The target is a transcriptional regulator from Alphaproteobacteria, possibly one domain of it: MAAETNDLSDRALSIFSFAAYHHLISGQPISSVVRRDGSGHRADPEGAAEVESRGLATLSDDEITFTEPGVAFVEQVVAAIRQATGR

The starting binder is a nanobody: EVQLVESGGGLVQAGGSLRLSCVASGITSSLDNAAWYRQPPGNERDWVATIIGGLPLAADSVKGRFTVSRDNAKNTLYLQMNSLEPEDTATYYCWDAKNRIWGQGTLVTVSS

Folding the sequences together gives this model.
Amino acid sequence: MAAETNDLSDRALSIFSFAAYHHLISGQPISSVVRRDGSGHRADPEGAAEVESRGLATLSDDEITFTEPGVAFVEQVVAAIRQATGR
Amino acid sequence: EVQLVESGGGLVQAGGSLRLSCVASGITSSLDNAAWYRQPPGNERDWVATIIGGLPLAADSVKGRFTVSRDNAKNTLYLQMNSLEPEDTATYYCWDAKNRIWGQGTLVTVSS
């Protein structure tokens, strides 16, 4: 059980961390995140590719759009963040 | 060649339970990232539940009633379906993300 891993890389988790951030700030479920903003920041390309290969998102030039299982995973990340505070 | 074979479907009355199995055969499938989808008669294939590295995820419509699990030693993905409703009637398909393959499906019919 403790040895069972999600086997998603930290690069893939960075994608979900960004989605969870926006969920927490907006108070609303998030179904996509941008791949690049206008300030030169961008989603990690290896993370984005991994998330797509796992069936959790599809990629366009501008966005990472989560599939239904991807959205469910974002929700689990949000729940885990809240649980860390005792909520 | 990697193949997925679903089994366990059948006719069940509303409120009943079924357990579906999906066995991966062939060279390299581990079902580490695998899912159940369903296609109701005359409708599109809908996501039901997914397992990713041991983490189960489920669609809202089945959350609390269906549980996905995996036995890596047997290369088998399971779907435990409880409190079945007529709207759960569908052909259930197993999907393996690593190899991007579908099984042939197993029919579940829930009668009222």
């Amino acid at each position: 059980m403790a040895a069972e891993t999600n086997d998603l890389s930290d690069r893939a988790l960075s994608i979900f961390s960004f989605a969870a951030y926006h969920h927490l700030i907006s108070g609303q479920p998030i179904s996509s995140v941008v791949r690049r903003d206008g300030s030169g920041h961008r989603a990690d390309p290896e993370g984005a590719a991994e998330v797509e290969s796992r069936g959790l998102a599809t990629l366009s030039d501008d966005e990472i759009t989560f599939t239904e299982p991807g959205v469910a995973f974002v929700e689990q990340v949000v729940a885990a963040i809240r649980q860390a505070t005792g909520r | 060649e990697v193949q997925l074979v679903e089994s366990g479907g059948g006719l069940v009355q509303a409120g009943g339970s079924l357990r579906l199995s999906c066995v991966a055969s062939g060279i390299t499938s581990s079902l580490d990232n695998a899912a159940w989808y369903r296609q109701p008669p005359g409708n599109e294939r809908d996501w039901v539940a997914t397992i990713i590295g041991g983490l189960p995820l489920a669609a809202d419509s089945v959350k609390g009633r269906f549980t996905v699990s995996r036995d890596n030693a047997k290369n088998t993905l399971y779907l435990q379906m409880n409190s079945l409703e007529p709207e759960d009637t569908a052909t259930y398909y197993c999907w393996d993300a690593k190899n991007r393959i579908w099984g042939q499906g197993t029919l579940v019919t829930v009668s009222s």

The site combines two helical stretches of the target, E52 to R54 and E68 to Q76, with loop residues G55 and L56 and the N-terminal segment around D7 and L8. The nanobody sets framework W47 against target E68, P69 and A72, with CDR2 alongside, while its N33 and A97 meet target R54. Numbering is sequential along each chain, with no antibody scheme.

All structures and binding effects here are computed, and none has been measured. Substitutions are always in the binder. Each candidate is compared with the parent sequence, the best so far, which stays in place unless a candidate improves on it.

## Candidate 1: G53T+L57G

In CDR2, G53 lies lightly against target residues E4 to D7, and L57 packs against target A72, F73 and Q76. The pair is predicted to destabilize the complex severely, leaving no reliable pose. Threonine may crowd the N-terminal segment, while glycine gives up a whole hydrophobic side chain.

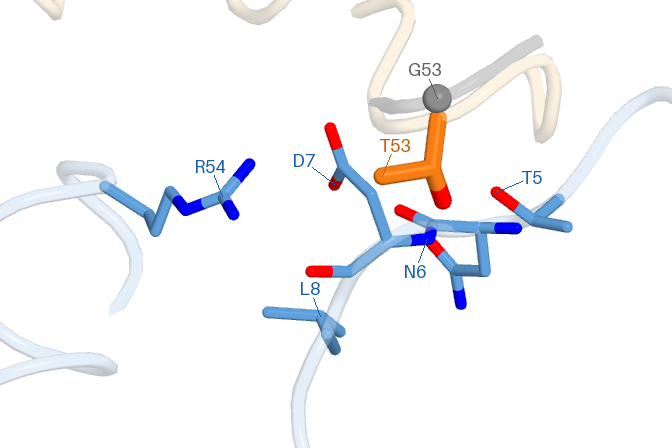
G53T laid onto the parent's pose near target T5, N6, D7, L8 and R54, with the old side chain gray, the new one orange and target residues blue. In every panel, a dashed line is a polar contact in that particular model; the text goes by what most predictions agree on, which may be fewer bonds.

## Candidate 2: G54S+L55H

Binder G54 has no lasting contact, and L55 rests on target F73. Predicted stability is essentially unchanged, so neither substitution is kept. The pose shifts: serine grazes target D7, histidine grazes target Q76, and binder D32 gains target N6 as N33 loses its hydrogen bond to the target R54 backbone. Gains and losses may cancel.

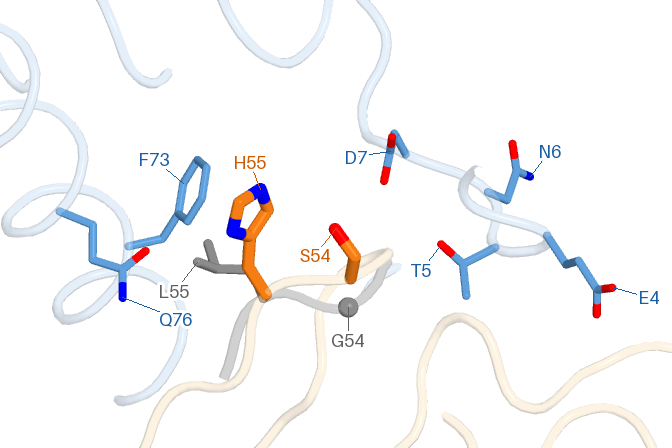
G54S+L55H with target N6, D7, F73 and Q76.

## Candidate 3: I52F+G54P

Binder I52 sits against target L8 and L56, while G54 is free of steady contacts. A large destabilization is predicted, and the nanobody finds no convincing placement. The ring may be too big for the space by the two leucines, or proline may restrict the CDR2 turn.

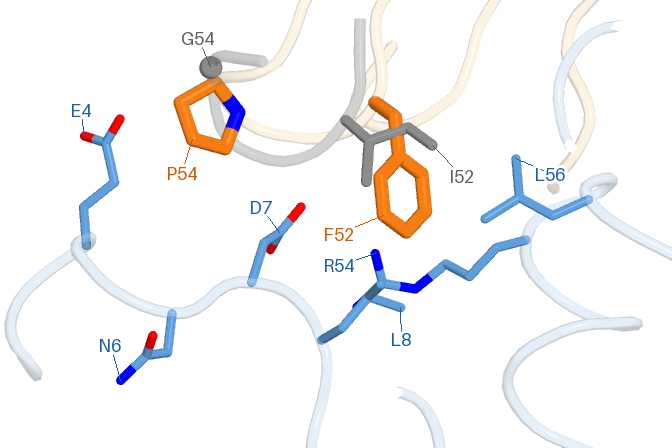
I52F+G54P with target D7, L8, R54 and L56.

## Candidate 4: L55I+L57F

Both binder leucines touch target F73, and L57 also reaches target A72 and Q76. This candidate is predicted to be far less stable, with no trustworthy pose. Both replacements are hydrophobic, which suggests that side-chain shape matters against this helix.

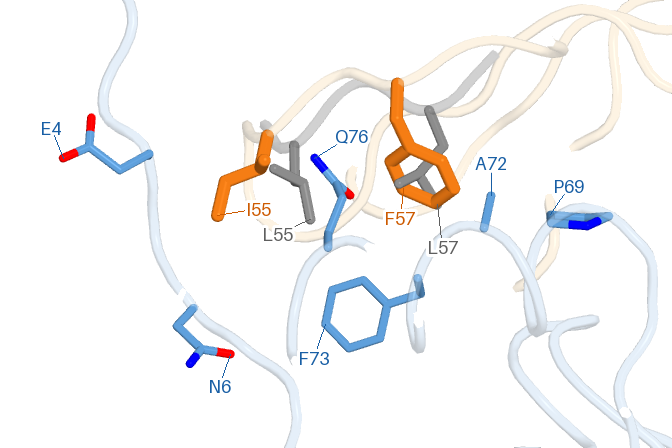
L55I+L57F with target P69, A72, F73 and Q76.

## Candidate 5: I52H+G53K

Binder I52 covers target L8 and L56, and G53 skims the N-terminal segment. The substitutions are predicted to destabilize the complex greatly, and its geometry becomes uncertain. Histidine brings polarity to a greasy patch, and lysine may lack room despite the acidic target D7 nearby.

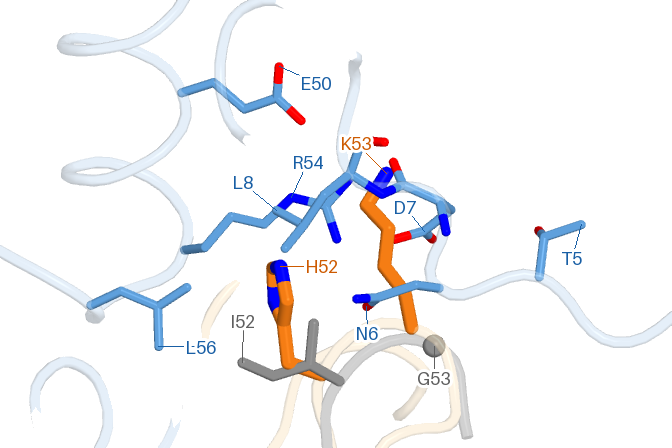
I52H+G53K laid onto the parent's pose near target D7, L8, R54 and L56.

## Candidate 6: L55T+L57I

These are again the two CDR2 leucines on target F73. The prediction is a less stable complex, without a dependable pose. Threonine and isoleucine both branch close to the backbone and may fit the helix surface less well than leucine.

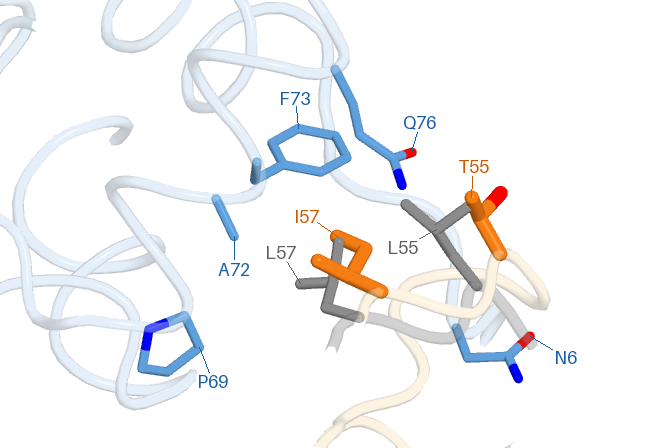
L55T+L57I with target P69, A72, F73 and Q76.

## Candidate 7: I51Q+G54R

Neither of these CDR2 residues touches the target consistently. Together the substitutions are predicted to stabilize the complex, and this becomes the parent sequence.

In a shifted pose, binder Q51 and G53 make backbone hydrogen bonds to target N6, D32 packs against that same residue, and I52 reaches target F73. Binder N33 loses its bond to the target R54 backbone, and T50 loosens from target P69. The new arginine only brushes target D7, so the gain may reflect reseating of the loop as well as charge attraction.

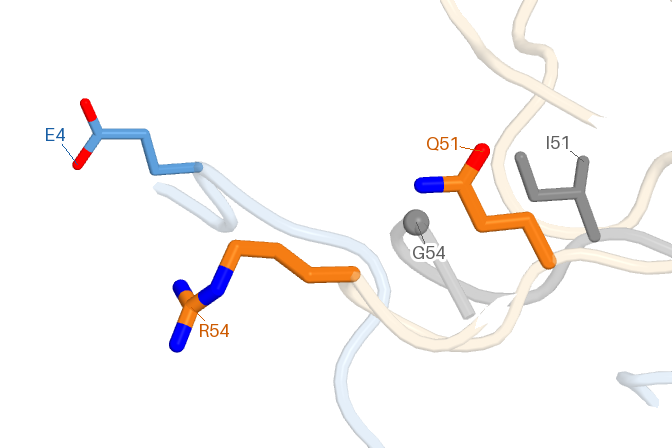
I51Q+G54R with target E4.

## Candidate 8: I52Y+L55S

Binder I52 now contacts target L8, L56 and F73, and L55 contacts target F73 and Q76. Predicted stability drops sharply, and no clear pose emerges. Tyrosine probably overfills the hydrophobic patch, while serine would leave part of it uncovered.

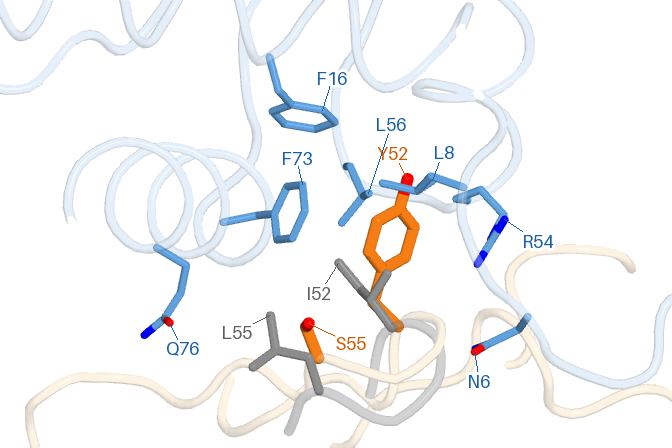
I52Y+L55S laid onto the parent's pose near target L8, L56, F73 and Q76.

## Candidate 9: Q51I+R54N

Binder Q51 has a backbone hydrogen bond to target N6, and binder R54 lightly touches target D7. This pair is predicted to destabilize the complex. The restored isoleucine makes no steady contact, and asparagine stays near D7 without a positive charge. Either loss could be responsible.

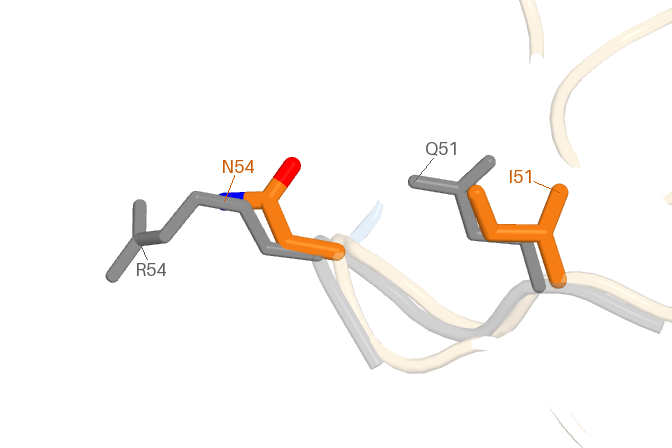
Q51I+R54N, with no target residue close enough to draw.

## Candidate 10: S30N+A97H

S30 in CDR1 has no regular target contact, and A97 in CDR3 leans on target R54. The pair is predicted to stabilize the complex substantially and becomes the new parent sequence.

Histidine hydrogen-bonds to the backbone of target S53 and G55 and packs against target R54 and G55. Binder N33 regains its bond to the target R54 backbone, I52 meets target R54, and binder R54 reaches target T5. The CDR2 backbone bonds to target N6 disappear, as does the contact of I52 with target F73. Histidine plausibly satisfies exposed backbone groups at the helix end. N30 makes no steady contact, but an indirect contribution remains possible.

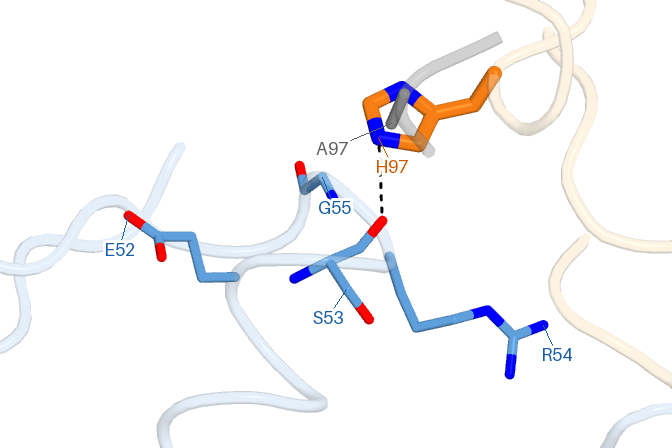
A97H with target E52, S53, R54 and G55.

## Candidate 11: G53L+H97A

Binder G53 lies close to target T5, N6, D7 and R54, while H97 bonds to the helix end. The complex is predicted to be much less stable and has no well-defined pose. Alanine cannot make histidine's side-chain hydrogen bonds, and leucine may wedge the chains apart where glycine lets them approach.

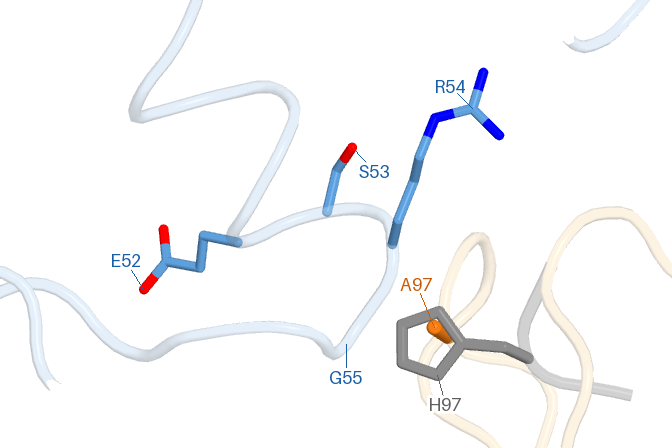
H97A with target E52, S53, R54 and G55.

## Candidate 12: H97L+R100L

In CDR3, H97 engages target S53 to G55, and R100 just reaches target S53. Strong destabilization is predicted. L97 only skims the helix end, L100 has no steady contact, and binder D32 loses a backbone hydrogen bond to target R54. Two nonpolar side chains seem poorly matched to this polar edge.

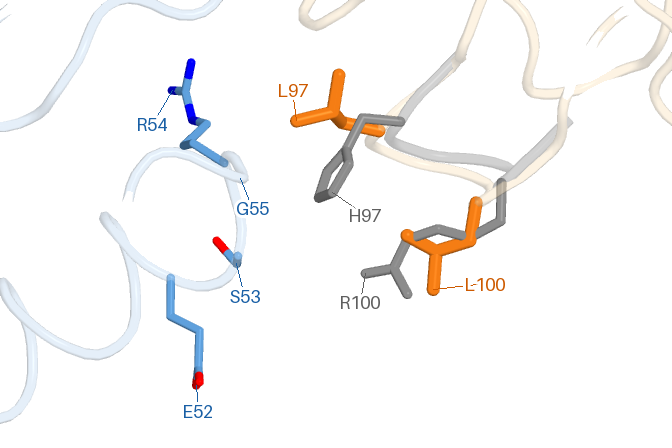
H97L+R100L with target E52, S53, R54 and G55.

## Candidate 13: L55E+R100Y

Binder L55 lies on target F73, and R100 grazes target S53. These substitutions are predicted to destabilize the complex heavily, with no credible placement. A carboxylate is a poor partner for a phenyl face, though losing the arginine could also matter.

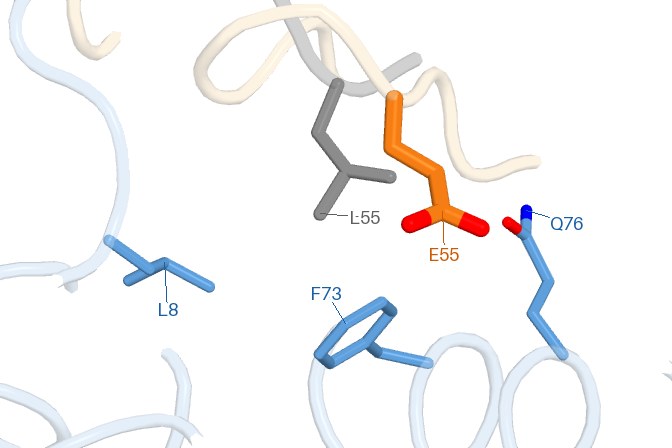
L55E laid onto the parent's pose near target L8, F73 and Q76.

## Candidate 14: D32H+T50Y

D32 in CDR1 packs against target N6 and has a backbone hydrogen bond to target R54, while T50 in CDR2 scarcely meets target P69. Predicted stability falls.

H32 bonds to the target E4 backbone and contacts target T5 and N6. Y50 bonds to the target R54 backbone and covers target L56 and P69. Binder I52 trades target R54 for F73, N33 changes its bond to target R54, and binder R54 leaves target T5. The added bulk may disturb a better arrangement.

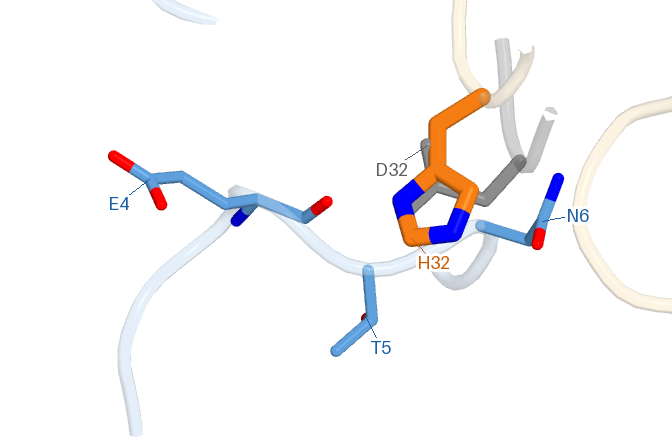
D32H with target E4, T5 and N6.

## Candidate 15: D32L+T50W

The same two binder positions change, D32 beside target N6 and R54, and T50 near target P69. The pair is predicted to destabilize the complex. Leucine packs along target E4 to N6 and tryptophan against target G55 and P69, but binder I52 loses target R54. The cost may come from crowding or from removing the aspartate, and the contacts do not distinguish them.

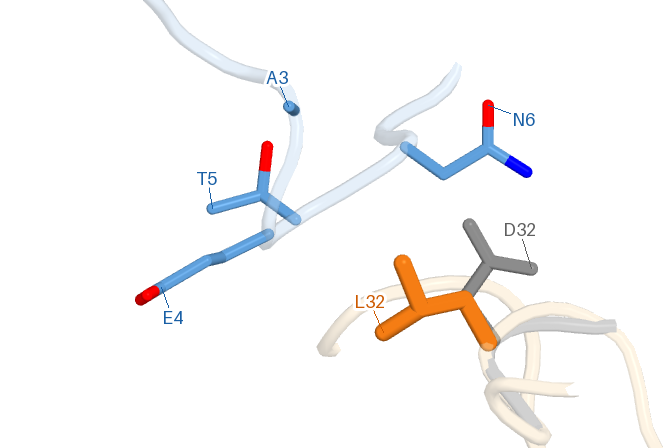
D32L with target A3, E4, T5 and N6.

## Candidate 16: H97S+R100K

Binder H97 both packs and hydrogen-bonds at the helix end, with R100 at the fringe by target S53. A large loss of stability is predicted.

Serine bonds to the backbone of target S53, R54 and G55 but lacks the ring's packing, and lysine makes no lasting contact. Binder N33 and I52 lose contacts with target R54, and binder R54 leaves target T5, while D32, Q51 and I52 gain target T5, N6 and F73 respectively. Hydrogen bonding at 97 and positive charge at 100 are apparently not sufficient.

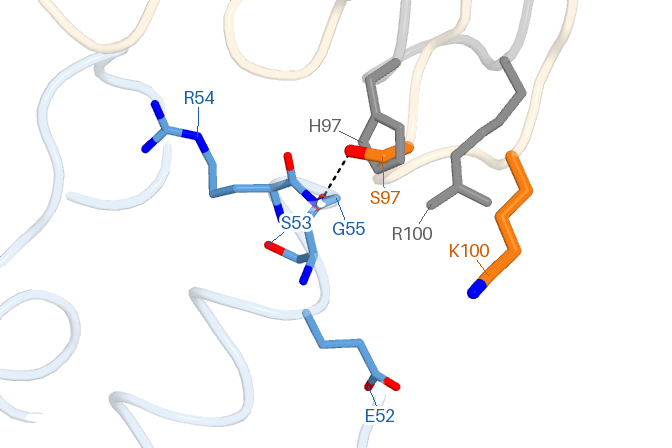
H97S+R100K with target E52, S53, R54 and G55.

## Candidate 17: I52P+G53A

Binder I52 packs against target L8, R54 and L56, and G53 sits by the N-terminal segment. The candidate is predicted to be far less stable, and its pose is unresolved. Proline followed by alanine may deny CDR2 the backbone shape it needs.

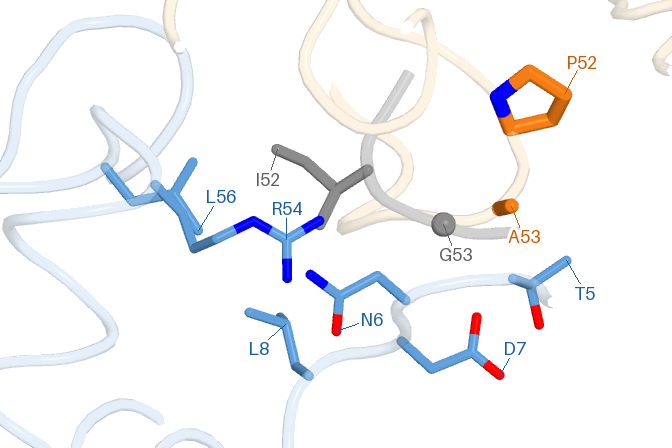
I52P+G53A laid onto the parent's pose near target D7, L8, R54 and L56.

## Candidate 18: A58Y+H97A

A58 in CDR2 lightly touches target A72, and H97 bonds to target S53 and G55. The pair is predicted to leave stability about the same and is not kept.

Tyrosine still only grazes target A72, and alanine just touches target R54. Binder D32 and P56 lose backbone hydrogen bonds to target R54 and Q76 respectively. The contacts do not explain the tolerance. Either tyrosine compensates or histidine matters less than its bonds suggest, which casts suspicion on G53L in candidate 11.

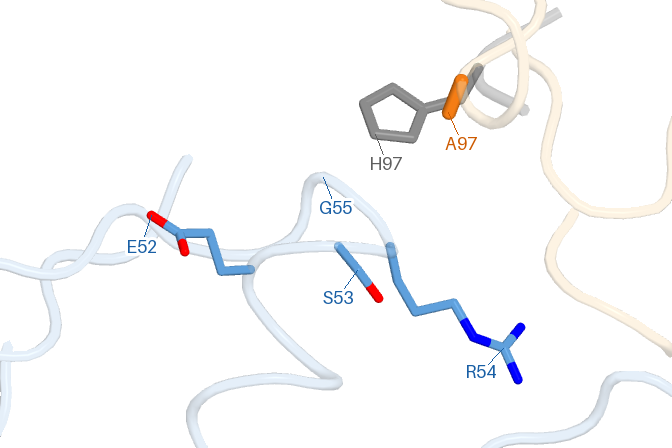
H97A with target E52, S53, R54 and G55.

## What the target favors

The best design is candidate 10, which carries S30N+I51Q+G54R+A97H and is predicted to form a much more stable complex than the start, with a confidently modelled interface: EVQLVESGGGLVQAGGSLRLSCVASGITSNLDNAAWYRQPPGNERDWVATQIGRLPLAADSVKGRFTVSRDNAKNTLYLQMNSLEPEDTATYYCWDHKNRIWGQGTLVTVSS

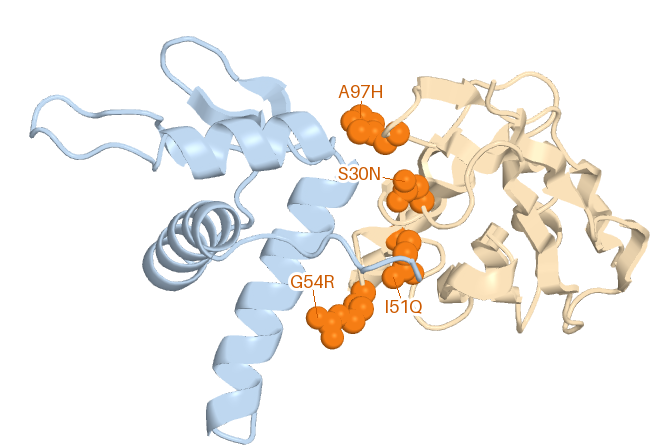
The final complex, with the target pale blue, the binder pale orange and side chains that differ from the start as orange spheres.

The predictions favor a hydrophobic center with polar contacts around it. Binder W47, never varied, covers target E68, P69 and A72. I52 fits target L8, R54 and L56, L55 rests on target F73, and L57 spans target P69 and F73. Medium aliphatic side chains are the preferred choice at these three CDR2 positions, although histidine at 55 is tolerated alongside G54S.

Around that center, the models favor arginine at binder 54, which in the final complex forms a salt bridge with target D7, together with glutamine at 51. Binder D32 and N33 hydrogen-bond to target R54, and the P56 backbone to target Q76. At 97, histidine offers both packing and hydrogen bonds at the helix end, though it is dispensable in the presence of A58Y.

The predictions argue against rings at binder 52, any replacement of G53, L57 or R100 tried here, and enlarging 32 and 50 together, even when that adds contacts. Because every substitution comes with a partner, these preferences are inferred from pairs.